Mutating a nanobody against a Thermobifida KstR2 domain protein

The target is a Thermobifida protein annotated as containing the C-terminal domain of the HTH-type transcriptional repressor KstR2. The sequence used here may cover just one domain.

Target sequence: MPDRIGDNVEEHLHEVAVDVVVRTLVEPEEVAEHDRRRYRALFHALIEHGQRTGVFASRVSGDLVADFYLGSVRSLGVWCRPEAEDAPASIGQHYARRLLEGLRADAVGAR

The site is a helical surface, with an acidic stretch next to a hydrophobic patch. The binder is a 119-residue nanobody.

Starting sequence: QVQLQESGGGLVQSGGSLRLSCAASRNIDSILVMGWYRQAPGNQRELVASIYLSGRIRYVDSVKGRFTISRDIAENTVYLQMNSLNPEDTAVYYCKGLIFEDSDFHYYWGKGTQVTVSS

Co-folded model of the target and the binder:
Amino acid sequence: MPDRIGDNVEEHLHEVAVDVVVRTLVEPEEVAEHDRRRYRALFHALIEHGQRTGVFASRVSGDLVADFYLGSVRSLGVWCRPEAEDAPASIGQHYARRLLEGLRADAVGAR
Amino acid sequence: QVQLQESGGGLVQSGGSLRLSCAASRNIDSILVMGWYRQAPGNQRELVASIYLSGRIRYVDSVKGRFTISRDIAENTVYLQMNSLNPEDTAVYYCKGLIFEDSDFHYYWGKGTQVTVSS
Repeated sequence: MPDRIGDNVEEHLHEVAVDVVVRTLVEPEEVAEHDRRRYRALFHALIEHGQRTGVFASRVSGDLVADFYLGSVRSLGVWCRPEAEDAPASIGQHYARRLLEGLRADAVGAR
Repeated sequence: QVQLQESGGGLVQSGGSLRLSCAASRNIDSILVMGWYRQAPGNQRELVASIYLSGRIRYVDSVKGRFTISRDIAENTVYLQMNSLNPEDTAVYYCKGLIFEDSDFHYYWGKGTQVTVSS
């Protein structure tokens, strides 16, 4: 079936993963930190849901994966100084892609 | 709990335009994805357009270039501007929202608004 709104946890995680990067790079640190705290619960829930339904691999802790990603994003806020107007979104896309590649279920080839 | 209310449907001649609105009972900047679906008689409900919390937008191919989804966060409303309408666009249009609440995900549907395009 084609992807539908609300039926694709991978797409939802991708969008949230991009958004948290963009907010970290463009908002004042106080606002960005608040956003990252709010997004932490969302990340845990999305990853856990994908693991329960078999969309994401279950061999690693979803809590650990979420916290690793958000820690990497916080680090961006400390050192990254994007120059182009579209750079925050581009960086977010790159980060989100790596997250999802790491979470892909190995169901077709799994033993 | 979230209530979504569509409006703006009606009868329009081919080539015409309509603007649908979906008012939400809570702040839409807390809604992960909002979107428009449509269902013509005898067909399954299909996605038309969606807008994510990030602002990213998706359209089904049959409406690209003709329909525009947008939002007004201050008014808690999502819009669908429908231009160059043709009879194949005739359907009931539904607003749908995805919300994260109580450590889980909830989907909400509006009641629908009829769009009828005459030749």

Numbering runs sequentially along each chain and follows no antibody scheme. At the outset, the binder's CDR2 loop faces target Glu11, Glu15 and Asp19, while CDR3 covers target Ala41, Leu42, Ala45 and Leu46. In CDR1, Leu32 also rests on target Leu42. All structures and binding effects here are computed predictions, and none is measured. Each variant is built on the current lead and compared with it, beginning with the starting design.

If the binder undergoes S30D, its complex with the target is predicted to form about as readily. Neither serine nor aspartate holds a steady contact from this CDR1 position, so the added charge seems to have nothing to act on in this pose. The lead stays.

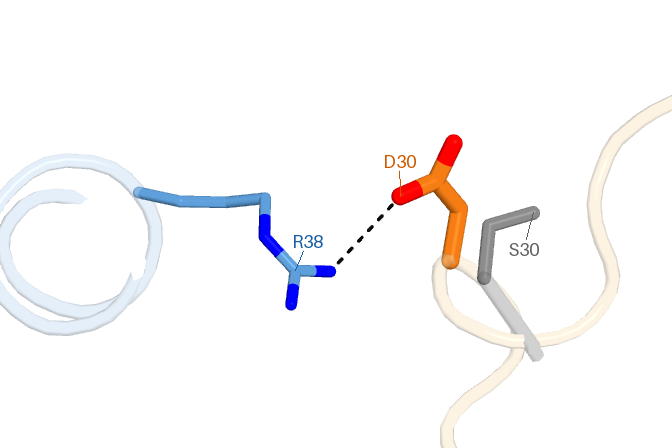
S30D with target Arg38, showing the old side chain in gray, the new one in orange and the target in blue. In every panel, a dashed line is a polar contact in that particular model; the text goes by what most predictions agree on, which may be fewer bonds.

Logged F100Y. Predicted affinity: maintained, and the lead is unchanged. In CDR3, Phe100 lies against target Ala41, Leu42 and Ala45. Tyrosine keeps Leu42 and Ala45, while elsewhere binder Arg58 loses its salt bridge to target Glu11. The added hydroxyl appears tolerated but offers little to a nonpolar patch.

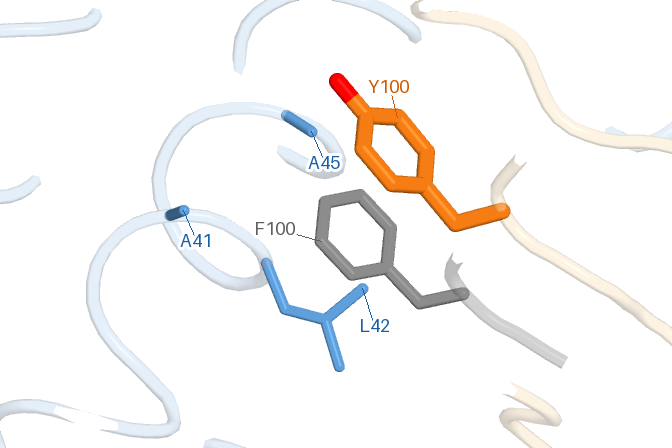
F100Y with target Ala41, Leu42 and Ala45.

The D29S, Y52F variant's modelled affinity probably stays level with the current lead. In CDR1, Asp29 has no stable partner, and serine only grazes target Arg38. In CDR2, Phe52 gives up the tyrosine's hydrogen bond to target Glu11 but still rests against Glu11 and Glu15. Binder Tyr107 gains a hydrogen bond to the backbone of target Arg4. Neither mutation is kept.

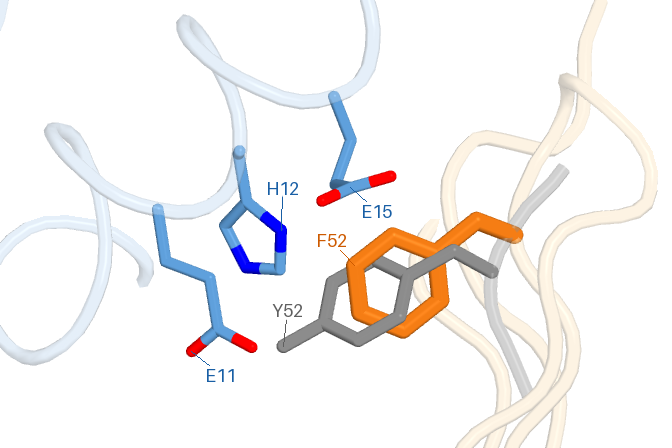
Y52F with target Glu11, His12 and Glu15.

With R56S, the computed interaction is essentially undisturbed. Arg56 in CDR2 lies along target Glu15 and forms a salt bridge with it. Serine hydrogen bonds to the same glutamate, which may make up for the lost charge pair. The lead retains arginine.

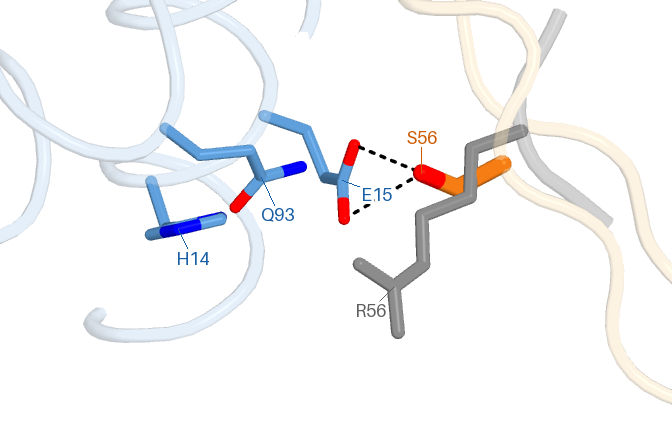
R56S with target His14, Glu15 and Gln93.

Model output for L98S: binding about unaltered. Leu98 in CDR3 leans on target His12, whereas serine just brushes Gly6. Nearby contacts rearrange, perhaps in compensation: binder Val33 takes up His12, Phe100 reaches target Leu46, and Phe105 trades target Ala45 for Val9. The mutation is set aside.

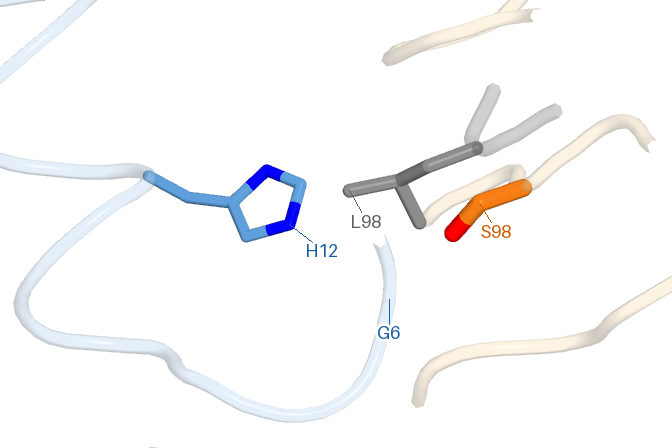
L98S with target Gly6 and His12.

If the binder undergoes Y52F and L53S, the complex is predicted to form less readily. In the lead, Tyr52 engages target Glu11 and Glu15, and its CDR2 neighbor Leu53 sits against target Tyr39. The variant cannot be placed reliably and is dropped. Since Y52F is tolerated alongside D29S, suspicion falls on removing the hydrophobic leucine, although L53S is not tested alone.

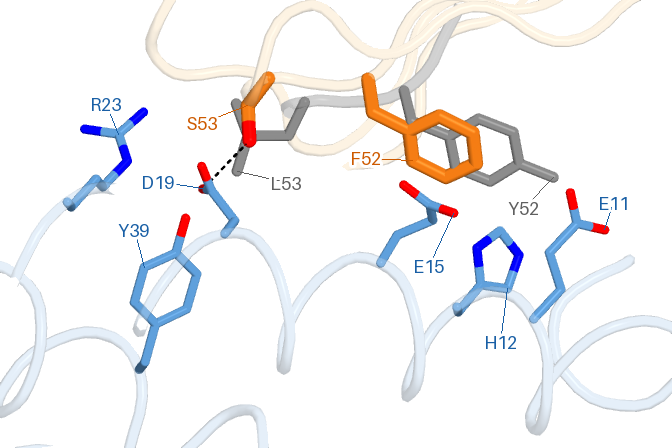
Y52F and L53S with target Glu11, Glu15, Asp19 and Tyr39.

The Y52H, S54K variant's predicted affinity sinks below the current lead. Binder Ser54 normally hydrogen bonds to target Glu15 and fits against Asp19, while Tyr52 hydrogen bonds to Glu11. Lysine might look suited to such acidic surroundings, yet it may be too long for the space. With an uncertain pose and paired mutations, the cause remains open. Both are discarded.

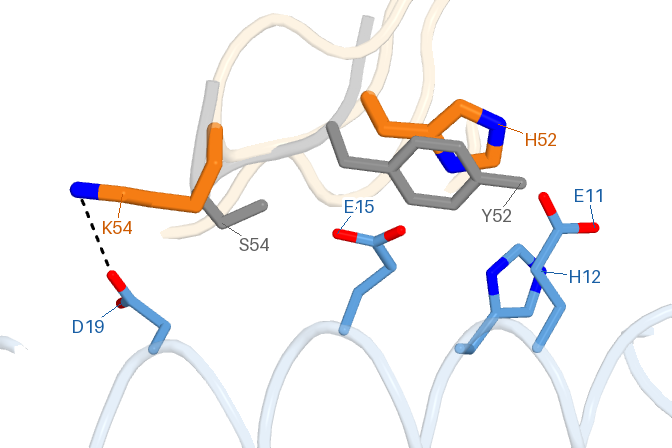
S54K and Y52H with target Glu11, His12, Glu15 and Asp19.

Due to S30D and V33H, the modelled interaction is reinforced. The pose shifts, and these CDR1 positions now engage. Asp30 packs and forms a salt bridge with target Arg38, where serine had no steady contact. His33 settles against target His12, which valine only skimmed. Because S30D alone is neutral, the histidine appears necessary, either for its own packing or for bringing the aspartate within reach. This variant becomes the lead.

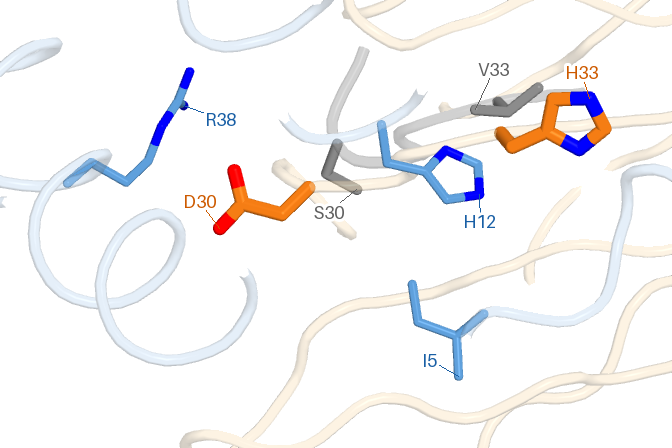
V33H and S30D with target Ile5, His12 and Arg38.

Model output for Y52F on this new background: improved binding. The hydrogen bond to target Glu11 goes, but the ring now touches His12 as well as Glu11 and Glu15. Binder Asp29 also gains salt bridges to target Arg23 and Arg38. The benefit seems to depend on context, since earlier variants with Y52F lack the revised CDR1 and carry other mutations. Phe52 is carried forward.

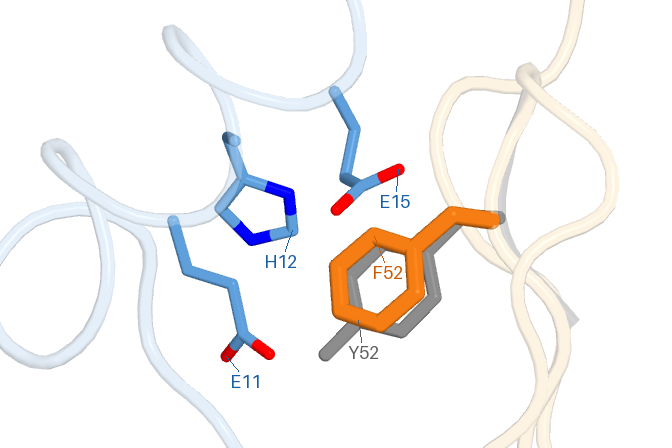
Y52F with target Glu11, His12 and Glu15.

If the binder undergoes S54N, the complex is expected to form far less readily. Ser54 is tucked against target Glu15 and Asp19 and hydrogen bonds to Glu15. No dependable pose emerges for asparagine. Its amide can also hydrogen bond, so size or geometry is the likelier problem. Serine stays.

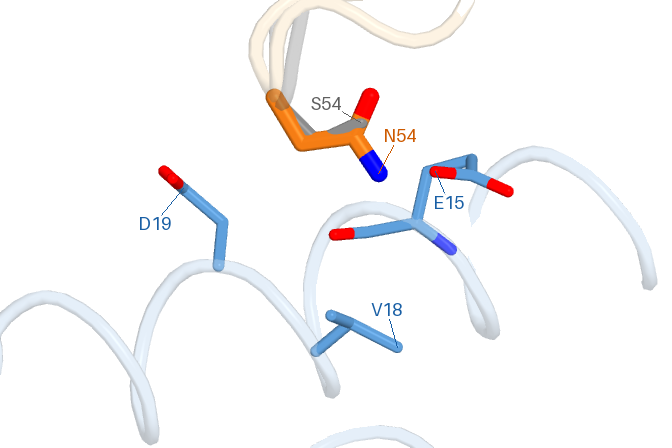
S54N laid onto the earlier design's pose, with target Glu15, Val18 and Asp19.

Logged D30S with F52I. Predicted affinity: greatly worsened. The mutations remove the charge that pairs with target Arg38 and the flat ring that spans target Glu11, His12 and Glu15. Either loss could matter, and the pose is too uncertain to show what the replacements do. The lead holds.

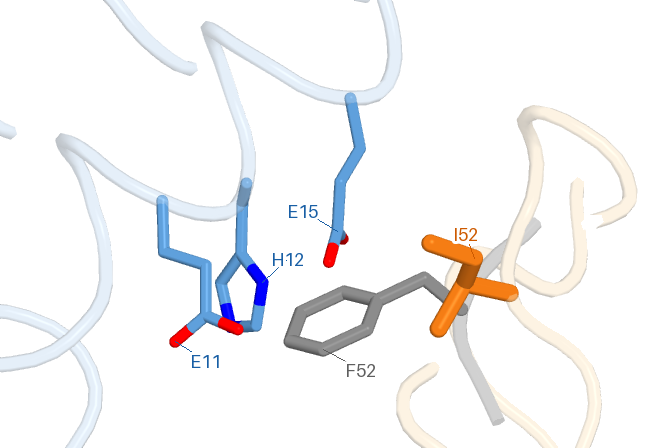
F52I with target Glu11, His12 and Glu15.

The S54T variant's computed affinity falls far below the current lead. Threonine still contacts target Glu15 and Asp19, but the hydrogen bond to Glu15 disappears. Binder Asp29 loses its salt bridges to target Arg23 and Arg38, and binder Lys96 replaces Tyr107 against target Asp3. An extra methyl group may be enough to misalign the hydroxyl and disturb the wider fit. Serine is again retained.

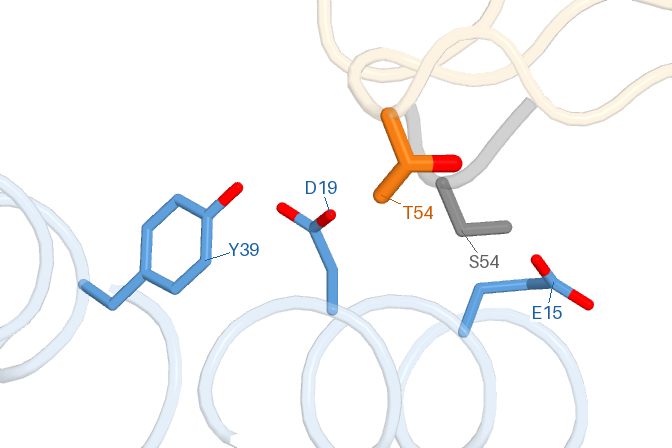
S54T with target Glu15, Asp19 and Tyr39.

Under F52Y and K96E, the interaction's predicted strength is about undisturbed. Tyr52 keeps the ring contacts and restores the hydrogen bond to target Glu11. In CDR3, Lys96 touches target Pro2, whereas glutamate forms a salt bridge with Arg4, which also gains a hydrogen bond to binder Tyr37. Meanwhile binder Asp29, Ser54 and Leu98 lose hold of target Arg38, Asp19 and His12, respectively. Gains and losses may cancel, and the pair is not adopted.

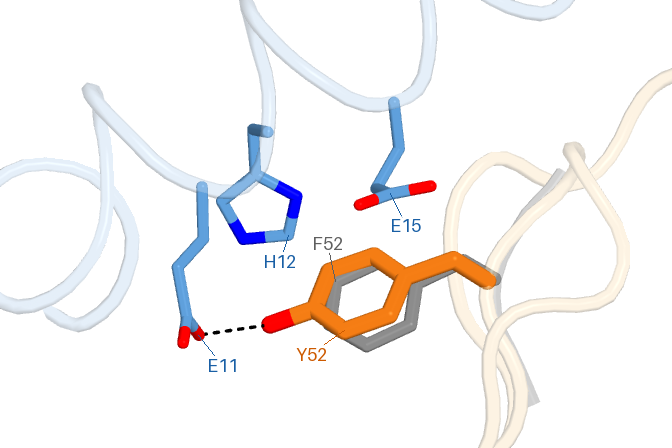
F52Y with target Glu11, His12 and Glu15.

Model output for F100M: impaired binding. Methionine covers target Ala41, Leu42 and Ala45 just as phenylalanine does, so the local contacts do not explain the decline. Elsewhere, binder Asp29 loses its salt bridges and Ser54 its packing against target Glu15, while new contacts include a salt bridge from binder Asp104 to target Arg52. A rigid ring may steady the interface better than a flexible chain, consistent with tyrosine being tolerated. Phe100 remains.

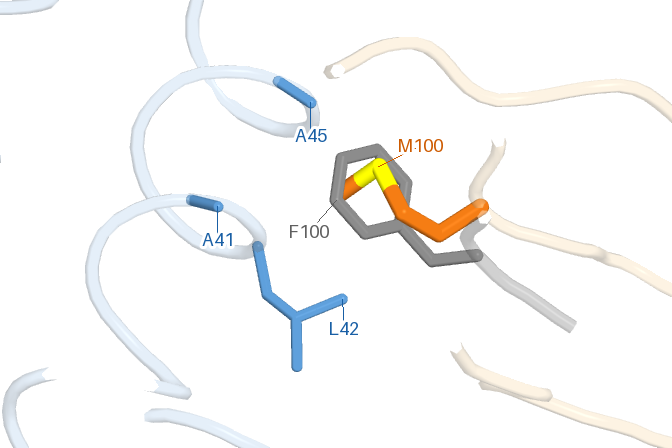
F100M with target Ala41, Leu42 and Ala45.

If the binder undergoes L32M and H33R, the complex is predicted to form much less readily. Met32 keeps leucine's contact with target Leu42 and adds His12, while Arg33 exchanges histidine's packing on His12 for a salt bridge to Glu11. The pose shifts. CDR3 picks up some contacts, but binder Phe52, Ser54 and Phe100 stop packing against target His12, Glu15 and Ala41, respectively. The new charge pair apparently cannot repay that disruption. Neither mutation can be blamed alone, and both are dropped.

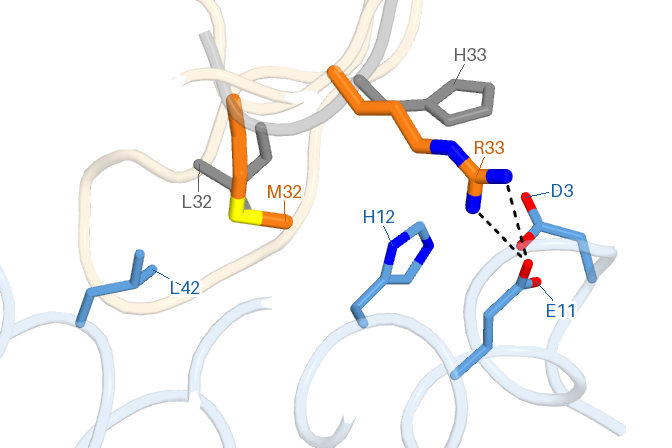
H33R and L32M with target Asp3, Glu11, His12 and Leu42.

Logged L53I. Predicted affinity: greatly improved. Leucine rests on target Tyr39, whereas isoleucine lies against Val16 and Asp19. These side chains are equal in size, but isoleucine branches nearer the backbone, which may fit this helical surface more closely. The gain comes even though binder Asp29 loses its salt bridge to target Arg38 and Ser54 its contact with Asp19. This variant becomes the lead.

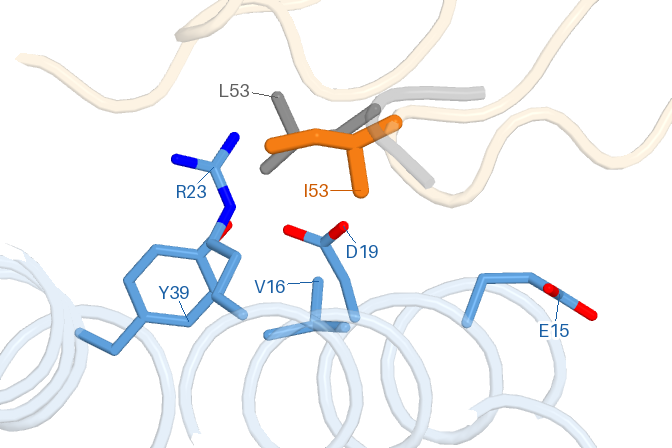
L53I with target Glu15, Val16, Asp19, Arg23 and Tyr39.

The I53R variant's modelled affinity drops below the current lead. Arginine forms a salt bridge with target Asp19 and both packs against and hydrogen bonds to Tyr39. However, it gives up Val16 and brings positive charge close to target Arg23, and binder Leu98 loses target His12. Repulsion and lost hydrophobic packing plausibly outweigh the polar gains. Isoleucine stays.

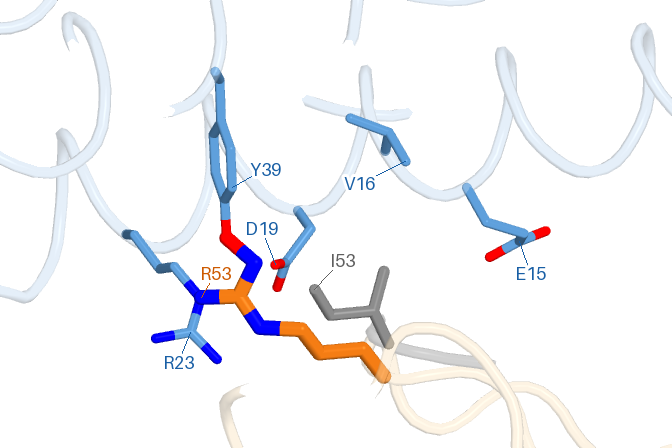
I53R with target Glu15, Val16, Asp19, Arg23 and Tyr39.

With K96Q, the computed interaction is largely undisturbed. Binder Lys96 only grazes target Arg4, and glutamine makes similarly faint contact with Asp3, suggesting that this position contributes little. The lead is unchanged.

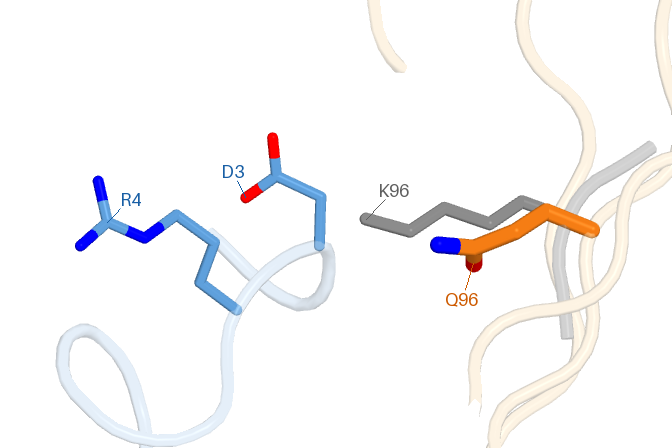
K96Q with target Asp3 and Arg4.

The best design overall carries S30D, V33H, Y52F and L53I, and is predicted to bind far better than the starting nanobody.

Final sequence: QVQLQESGGGLVQSGGSLRLSCAASRNIDDILHMGWYRQAPGNQRELVASIFISGRIRYVDSVKGRFTISRDIAENTVYLQMNSLNPEDTAVYYCKGLIFEDSDFHYYWGKGTQVTVSS

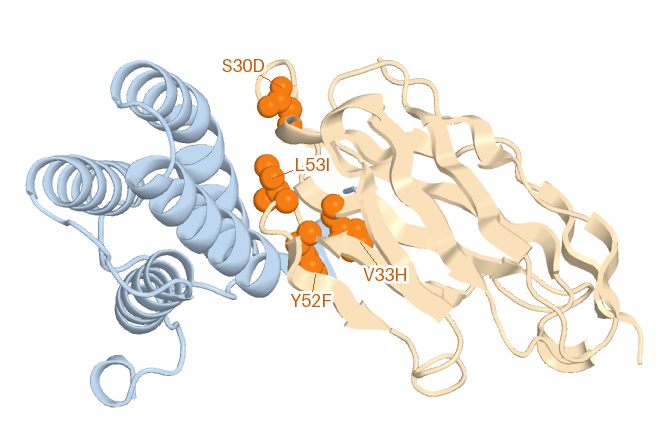
The whole final complex, with the target in pale blue, the binder in pale orange and the side chains that differ from the start as orange spheres.

For this target, the predictions favor a closely fitted CDR2 along the acidic stretch. That means an aromatic ring at binder position 52, preferably phenylalanine, across target Glu11, His12 and Glu15; isoleucine at 53 against Val16 and Asp19; and a small serine at 54 to hydrogen bond with Glu15. Binder Arg56 and Arg58 supply complementary charge, although serine can stand in at 56 in the starting design.

In CDR1, the predictions favor His33 against target His12 together with Asp30 opposite Arg38, while binder Asp29 pairs with target Arg23. The hydrophobic patch around target Leu42 is covered by binder Leu32 and the aromatic Phe100 and Phe105. Binder Leu98 adds packing against target His12, and Tyr107 meets target Arg4 and Ile5. Position 96 appears permissive.

The models argue against enlarging Ser54, placing arginine at 53 or exchanging the ring at 100 for methionine. The pairs Y52F with L53S, Y52H with S54K, D30S with F52I, and L32M with H33R are also best avoided. Although much of the site is charged, a new salt bridge is no guarantee of better predicted binding, particularly when it comes at the expense of close packing.